The target is a VRR-NUC domain-containing protein from Eubacteriales, possibly just one domain of it.

Target sequence: MSYYTQNRRRSEATEQETLIQWCGWQQGKYPELKLIYHIPNGGSRNTMEAANLKRQGVKAGVPDLCLPVARNGFHGLYIEMKYGKNKTTENQKEWLEALKEQGYFTAVCYGAEEAERIIARYLQFPGYPAIENRETQKEG

Starting minibinder sequence: AIERAREAVRAEGATTVEEVMDIAMRVIRRAHGYANLPGRLDRETRREIQDAIQRYWREVKAELEAR

Predicted structure:
Amino acid sequence: MSYYTQNRRRSEATEQETLIQWCGWQQGKYPELKLIYHIPNGGSRNTMEAANLKRQGVKAGVPDLCLPVARNGFHGLYIEMKYGKNKTTENQKEWLEALKEQGYFTAVCYGAEEAERIIARYLQFPGYPAIENRETQKEG
Amino acid sequence: AIERAREAVRAEGATTVEEVMDIAMRVIRRAHGYANLPGRLDRETRREIQDAIQRYWREVKAELEAR
Repeated sequence: MSYYTQNRRRSEATEQETLIQWCGWQQGKYPELKLIYHIPNGGSRNTMEAANLKRQGVKAGVPDLCLPVARNGFHGLYIEMKYGKNKTTENQKEWLEALKEQGYFTAVCYGAEEAERIIARYLQFPGYPAIENRETQKEG
Repeated sequence: AIERAREAVRAEGATTVEEVMDIAMRVIRRAHGYANLPGRLDRETRREIQDAIQRYWREVKAELEAR
């Protein structure tokens, strides 16, 4: 019997780490995954640092991840990571609803696997026609 | 159109979140005339699609857990 059979501690943080690793591995198949990023929404125990971050625009309740890639009429994808029986807070619900109103696809994902499936399917939807860059009027 | 998406989820036997997403996107977009306009959706159609996906994925998950 191995004394290493103890449960690994899974949490929202470990699932988010697993998801980010998956996004890195999948960039060969889905190059747009280069654009996924974590939105800081707190986390400093230093009172002065926390106040500075708040003055710099950190907001509690914002979803954990943003994939700013438009697909199938949605402007991008926001993901709130959860684990176990944790529920979205009222502040998180308000952010998710506001983002839906602005045309974003939102998802609350329980674990990395659910998030991976949602991201992969989202990226398989059609994108916009080739996005014109800032030179569009000079292209012709 | 949301009820047609629910019927399609059941008829196609969706068991994964990506299947529910695909069905809801396809059926609801078509019902509102967006089948060939991938870069366009109005606000109401986007919300209908989101609500359908959240609702029916929750239902599918519950059915799978009851097995």

However plausible they look, the structures and binding effects described here are all computed, and none has been measured.

We begin with R29N/R43E. The binder's Arg29, on helix 2, hydrogen-bonds to the side chain and backbone of target Asn72, while its Arg43, on helix 3, forms a salt bridge with target Glu101. The predicted outcome is a steep decline in binding, with no reliable placement of the binder. Asparagine may be too short to reach Asn72, and the new glutamate could repel Glu101, but the two effects cannot be separated. The starting sequence remains the working design.

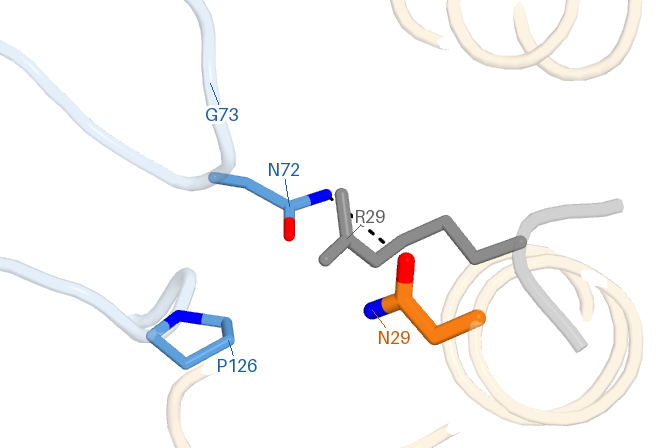
R29N beside target Asn72, Gly73 and Pro126, with the old side chain in gray, the new one in orange and target residues in blue. Each close-up shows one of several predicted models, with close polar atoms joined by dashes; the discussion ignores those that don't recur across predictions.

Next is M21Q/K61H. Met21, on the binder's helix 2, nestles among target Phe105, Ile118, Arg121, Tyr122 and Phe125, and Lys61 on helix 3 pairs with target Glu114. This sequence is predicted to bind far more loosely, and its docking is uncertain. A polar amide probably suits that largely hydrophobic patch poorly, and histidine lacks lysine's reach and dependable charge. Neither substitution is kept.

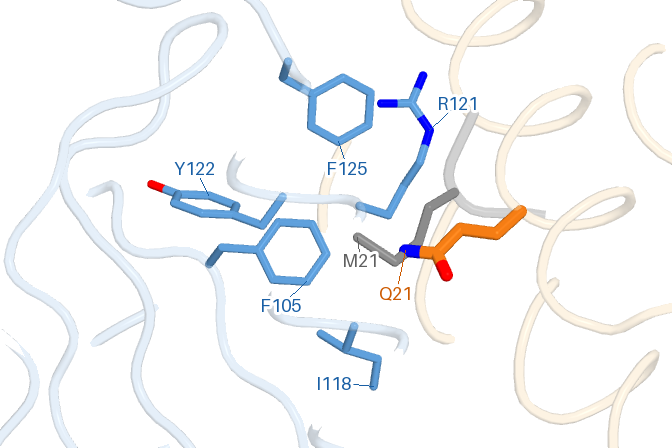
M21Q, overlaid on the working design's pose, among target Phe105, Ile118, Arg121, Tyr122 and Phe125.

R43N/I53V alters two helix 3 residues: Arg43, the partner of target Glu101, and Ile53, which rests on target Phe105. Here the substitutions raise predicted binding. Asn43 hydrogen-bonds to the backbone of Glu101, and Val53 still meets Phe105, so this particular salt bridge is dispensable. Shorter side chains may let the helix sit more snugly, though neither can be credited alone. This becomes the working design.

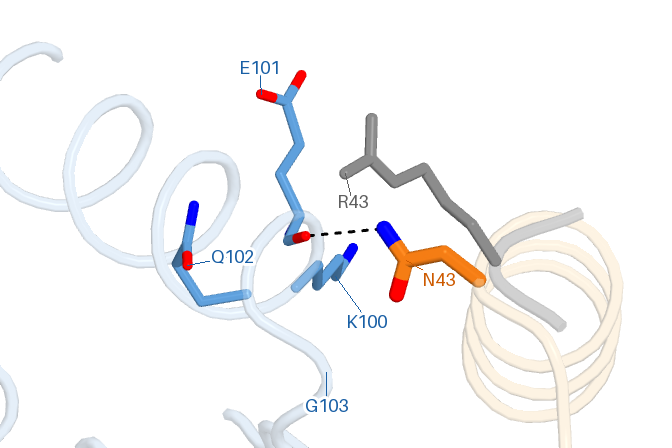
R43N next to target Lys100, Glu101, Gln102 and Gly103.

P38E replaces a proline in the binder's loop that lies against target Pro126. In the model, binding drops. Glu38 still touches Pro126, so the contacts offer little explanation, though proline's rigidity may help hold the loop in shape. The proline stays.

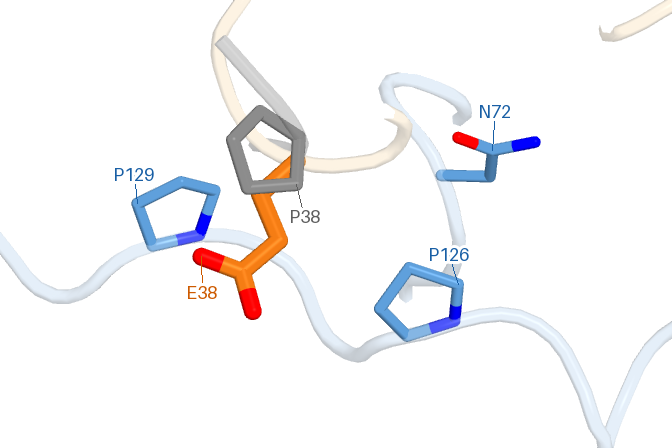
P38E with target Asn72, Pro126 and Pro129.

In the same loop, R40V changes an arginine that only grazes target Gly73. The computed outcome is essentially no change in binding. Valine makes the same glancing contact, which suggests that this side chain contributes little. The working design keeps Arg40.

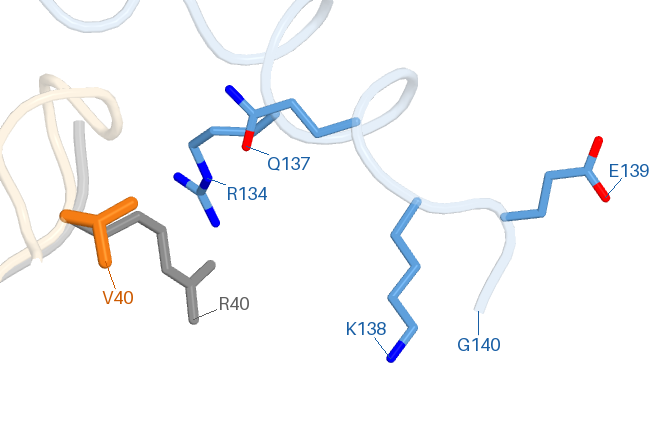
R40V shown with target Arg134, Gln137, Lys138, Glu139 and Gly140.

M21L/Q50H combines a substitution at the hydrophobic patch around target Ile118 and Phe125 with one on helix 3. There the binder's Gln50 lies against target Phe74, Lys100 and Phe105 and hydrogen-bonds to the side chain and backbone of Thr106. The mutant is expected to bind much more weakly, and no convincing complex emerges. Branched leucine may not fit where flexible methionine does, or a histidine ring may spoil the bonds to Thr106. Both are dropped.

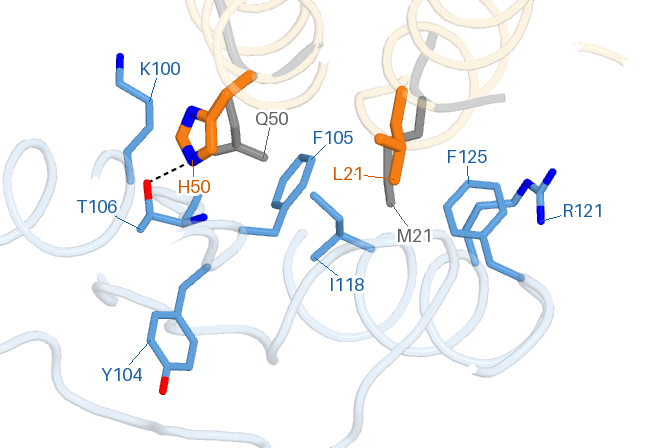
Q50H and M21L with target Lys100, Phe105, Thr106, Ile118, Arg121 and Phe125.

R29S changes only the binder arginine that lies along target Asn72 and bonds to its backbone. Here a single substitution lowers predicted binding sharply. Ser29 makes no lasting contact with the target, and the binder's Met25 also loses touch with target Phe105. Arginine's long reach to the Asn72 loop seems to steady the neighboring packing, so it is retained.

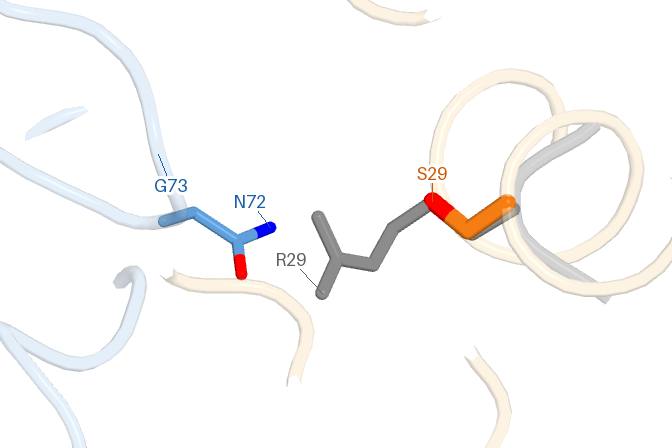
R29S beside target Asn72 and Gly73.

In L37N/Q50N, the binder's Leu37 is a loop residue with no persistent target contact, and Gln50 is the hydrogen-bonding partner of target Thr106. Modelled binding rises. Asn37 also stays clear of the target, while Asn50 keeps the bonds to Thr106 and now packs against it, giving up Phe74. Elsewhere, the binder's Met21 loses target Phe105, and its Asp51 comes near the like charge of target Glu97. The shorter amide may draw helix 3 toward the Thr106 strand, but an effect of Asn37 on the loop cannot be excluded. Both are carried forward.

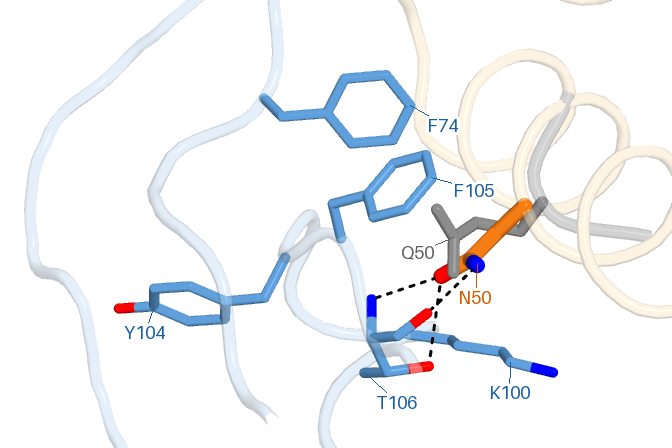
Q50N with target Phe74, Lys100, Tyr104, Phe105 and Thr106.

Then comes M25R/D51E. Met25, on helix 2, contacts target Phe74, Phe105 and Phe125, and Asp51, on helix 3, forms a salt bridge with target Lys100 while sitting near Glu97. The prediction is a large decline in binding. Arg25 hydrogen-bonds to target Asn72 and touches Phe125 and Pro126 but leaves Phe74 and Phe105, and Glu51 finds no stable partner. The binder's Leu41 also loses Phe74, its Asn50 the Thr106 backbone, and its Gln54 the bond to Lys100. A charge among the aromatic rings and the lost salt bridge could both contribute, and the mutant is set aside.

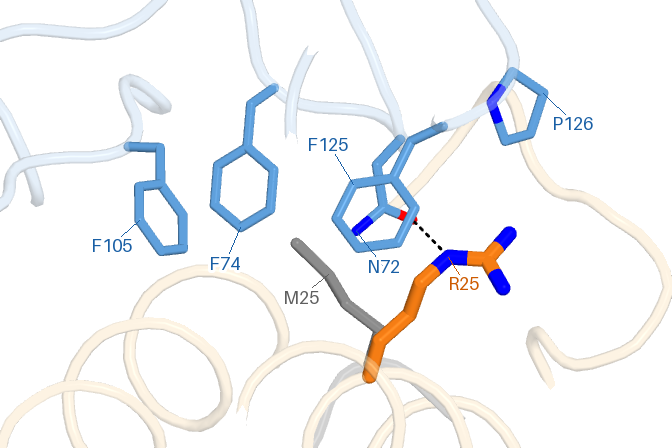
M25R among target Asn72, Phe74, Phe105, Phe125 and Pro126.

N43A/R46Q acts on helix 3, where Asn43 bonds to the backbone of target Glu101, and Arg46 bonds to the backbone of target Gly73 while lying over Phe74 and Gly103. This sequence is computed to bind far less tightly. Ala43 no longer engages the target, Gln46 keeps arginine's contacts, and the binder's Met25 shifts from target Phe105 toward Asn72. The missing bond at 43 may matter, as may the missing charge at 46. The working design is unchanged.

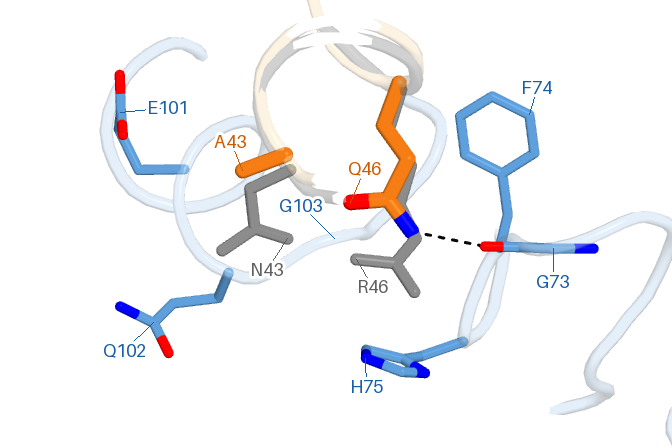
R46Q and N43A with target Gly73, Phe74, His75, Glu101, Gln102 and Gly103.

R46I/V53S replaces the binder's Arg46, at target Gly73 and Phe74, together with its Val53, against target Phe105. Here predicted binding falls a long way, and the binder has no well-defined position. An isoleucine side chain cannot hydrogen-bond to Gly73, and serine offers Phe105 little nonpolar surface. Either could be responsible, and neither is adopted.

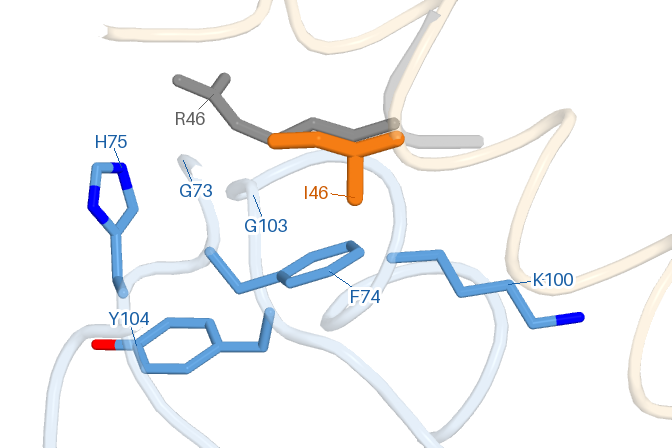
R46I near target Gly73, Phe74, His75, Lys100, Gly103 and Tyr104.

With R29I/L41I, the binder residues in question are Arg29, hydrogen-bonded to target Asn72, and the loop's Leu41, which covers target Gly73 and Phe74. Binding drops in the model. Ile29 only brushes Asn72, Ile41 keeps Gly73 but loses Phe74, and the binder's Pro38 gives up its backbone bond to Gly73 and its contact with target Pro126. A salt bridge gained between binder Glu18 and target Arg117 apparently cannot compensate for the loosened loop. Arg29 and Leu41 stay.

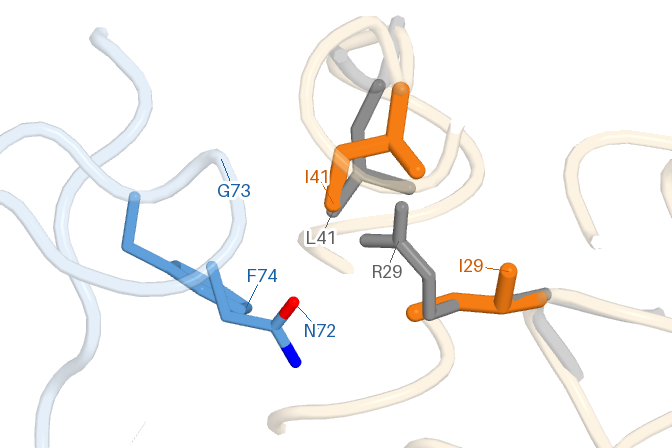
L41I and R29I against target Asn72, Gly73 and Phe74.

D22F/M25L concerns helix 2, where Asp22 forms a salt bridge with target Arg121 and Met25 meets target Phe74, Phe105 and Phe125. The expected outcome is a severe decline in binding. Phe22 lies against Arg121 without the charge pairing, and Leu25 touches Asn72 and Phe125 but misses Phe74 and Phe105. The binder's Glu18 gains a salt bridge to target Arg117 and its Met21 regains Phe105, but the lost charge pair and thinner aromatic packing probably outweigh these. The pair is discarded.

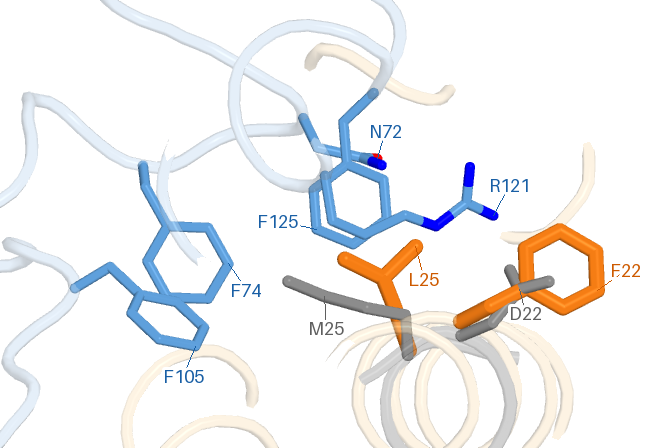
M25L and D22F with target Asn72, Phe74, Phe105, Arg121 and Phe125.

Q54M exchanges a helix 3 glutamine that hydrogen-bonds to target Lys100. The sequence containing it is predicted to bind more tightly. Met54 gives up that bond and settles against target Ala107. Extending the nonpolar contact along this strand is likely worth more than a bond to a flexible lysine. Met54 joins the working design.

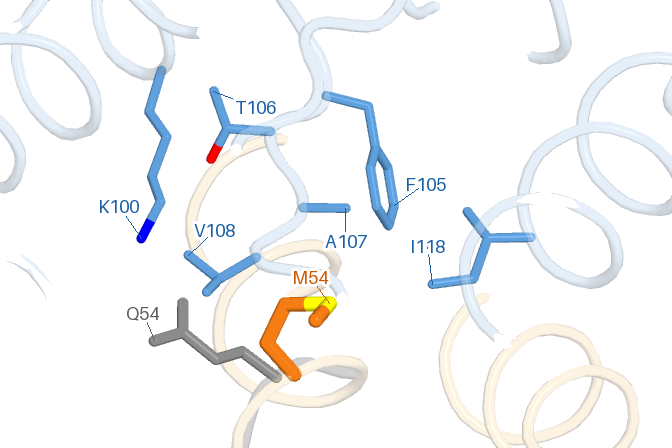
Q54M with target Lys100, Phe105, Thr106, Ala107, Val108 and Ile118.

M25F puts an aromatic ring where the binder's methionine touches target Phe74, Phe105 and Phe125. Here predicted binding stays about level. Phe25 keeps those partners and adds Asn72. The arginine and leucine mutants both lost Phe74 and Phe105, so what seems to count is a hydrophobic side chain that spans these rings. With no clear gain, Met25 remains.

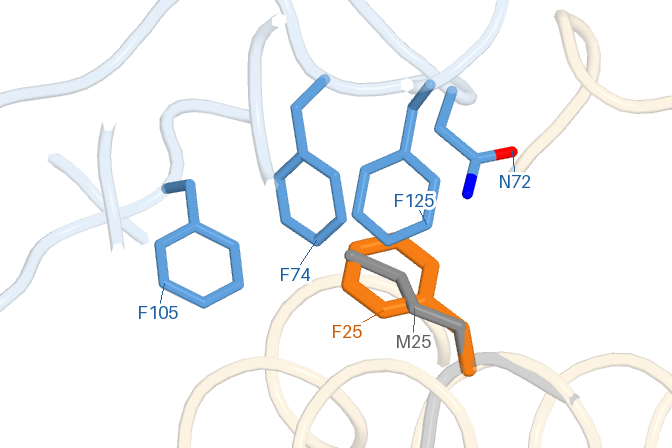
M25F among target Asn72, Phe74, Phe105 and Phe125.

M21Y/G39N changes the binder's Met21, now against target Ile118, Arg121, Tyr122 and Phe125, and its loop residue Gly39, which skims target Gly73 and Tyr128. Modelled binding drops steeply. Tyr21 touches Phe105 and Arg121 but loses Ile118, Tyr122 and Phe125, while Asn39 just grazes Tyr128. The binder's Met25 also loses Phe105, its Arg29 a hydrogen bond to Asn72, and its Leu41 the contact with Gly73. Tyrosine may be too bulky for the site, though replacing glycine could also strain the loop. Neither is carried forward.

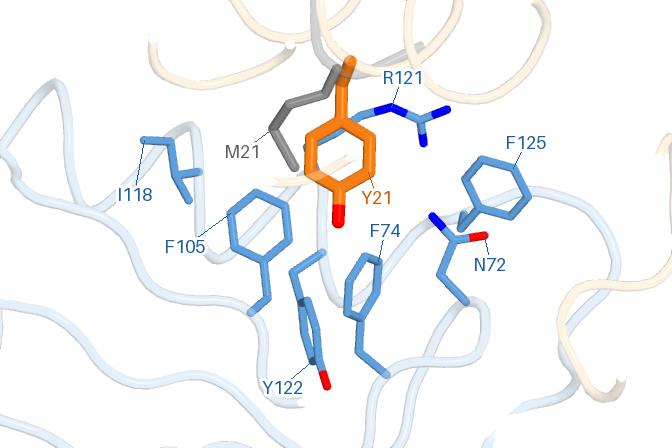
M21Y with target Phe74, Phe105, Ile118, Arg121, Tyr122 and Phe125.

R46K/R47F replaces adjacent arginines on helix 3: Arg46, bonded to the backbone of target Gly73, and Arg47, paired with target Glu101. The predicted outcome is a large decline, with no trustworthy binding arrangement. Lysine keeps the charge but lacks the flat guanidinium group, and phenylalanine cannot form a salt bridge. The blame cannot be divided, and both arginines stay.

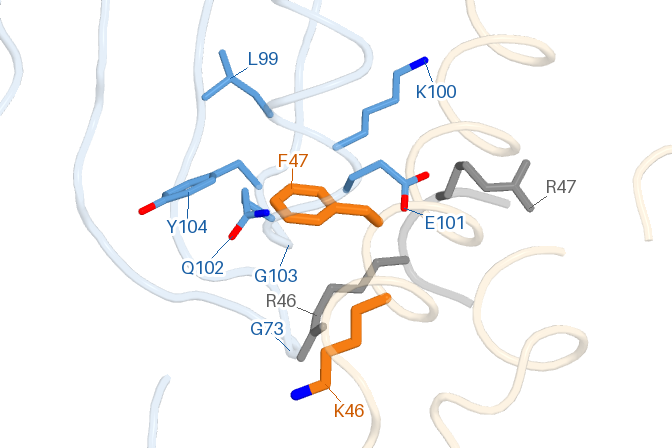
R46K and R47F, overlaid on the working design's pose, near target Gly73, Lys100, Glu101, Gly103 and Tyr104.

The best design overall carries L37N/R43N/Q50N/I53V/Q54M. It is predicted to bind far better than the starting sequence, and its interface is modelled with confidence.

Final sequence: AIERAREAVRAEGATTVEEVMDIAMRVIRRAHGYANNPGRLDNETRREINDAVMRYWREVKAELEAR

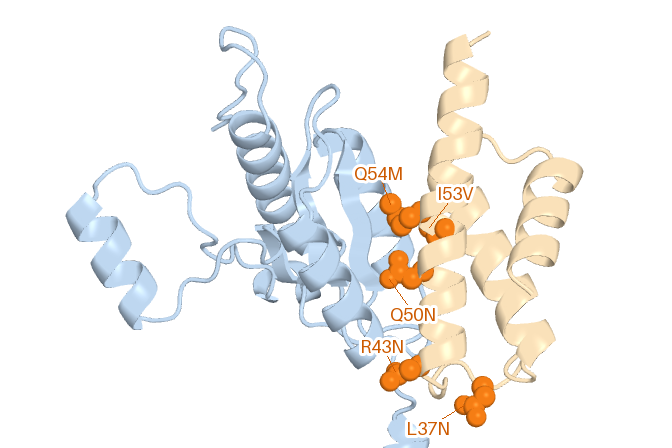
The final complex, with the target in pale blue, the binder in pale orange and side chains that differ from the start as orange spheres.

The predictions favor a binder that covers the target's Phe74, Phe105, Ile118, Tyr122 and Phe125 with well-fitted hydrophobic side chains. That means methionine at binder position 21, methionine or phenylalanine at 25, and support from Val17, Leu41, Ile49 and Val53. Methionine at 54 extends this surface to target Ala107 and is the only gain traceable to a single substitution.

Around that core, the models favor hydrogen bonds to the target's backbone: binder Arg29 to Asn72, Pro38 and Arg46 to Gly73, Asn43 to Glu101, and Asn50 to Thr106. The favored design also pairs its Glu18, Asp22, Arg47, Asp51 and Lys61 with target Arg117, Arg121, Glu101, Lys100 and Glu114, respectively, and its Trp57 bonds to Glu114 as well, although none of these was tested alone.

The clearest things to avoid are a short side chain at binder position 29 and trading Pro38 for glutamate, whereas position 40 tolerates valine. The predictions also argue against replacing Met21 or Arg46, or putting arginine or leucine at 25, with the caution that each of those substitutions was tried only alongside another.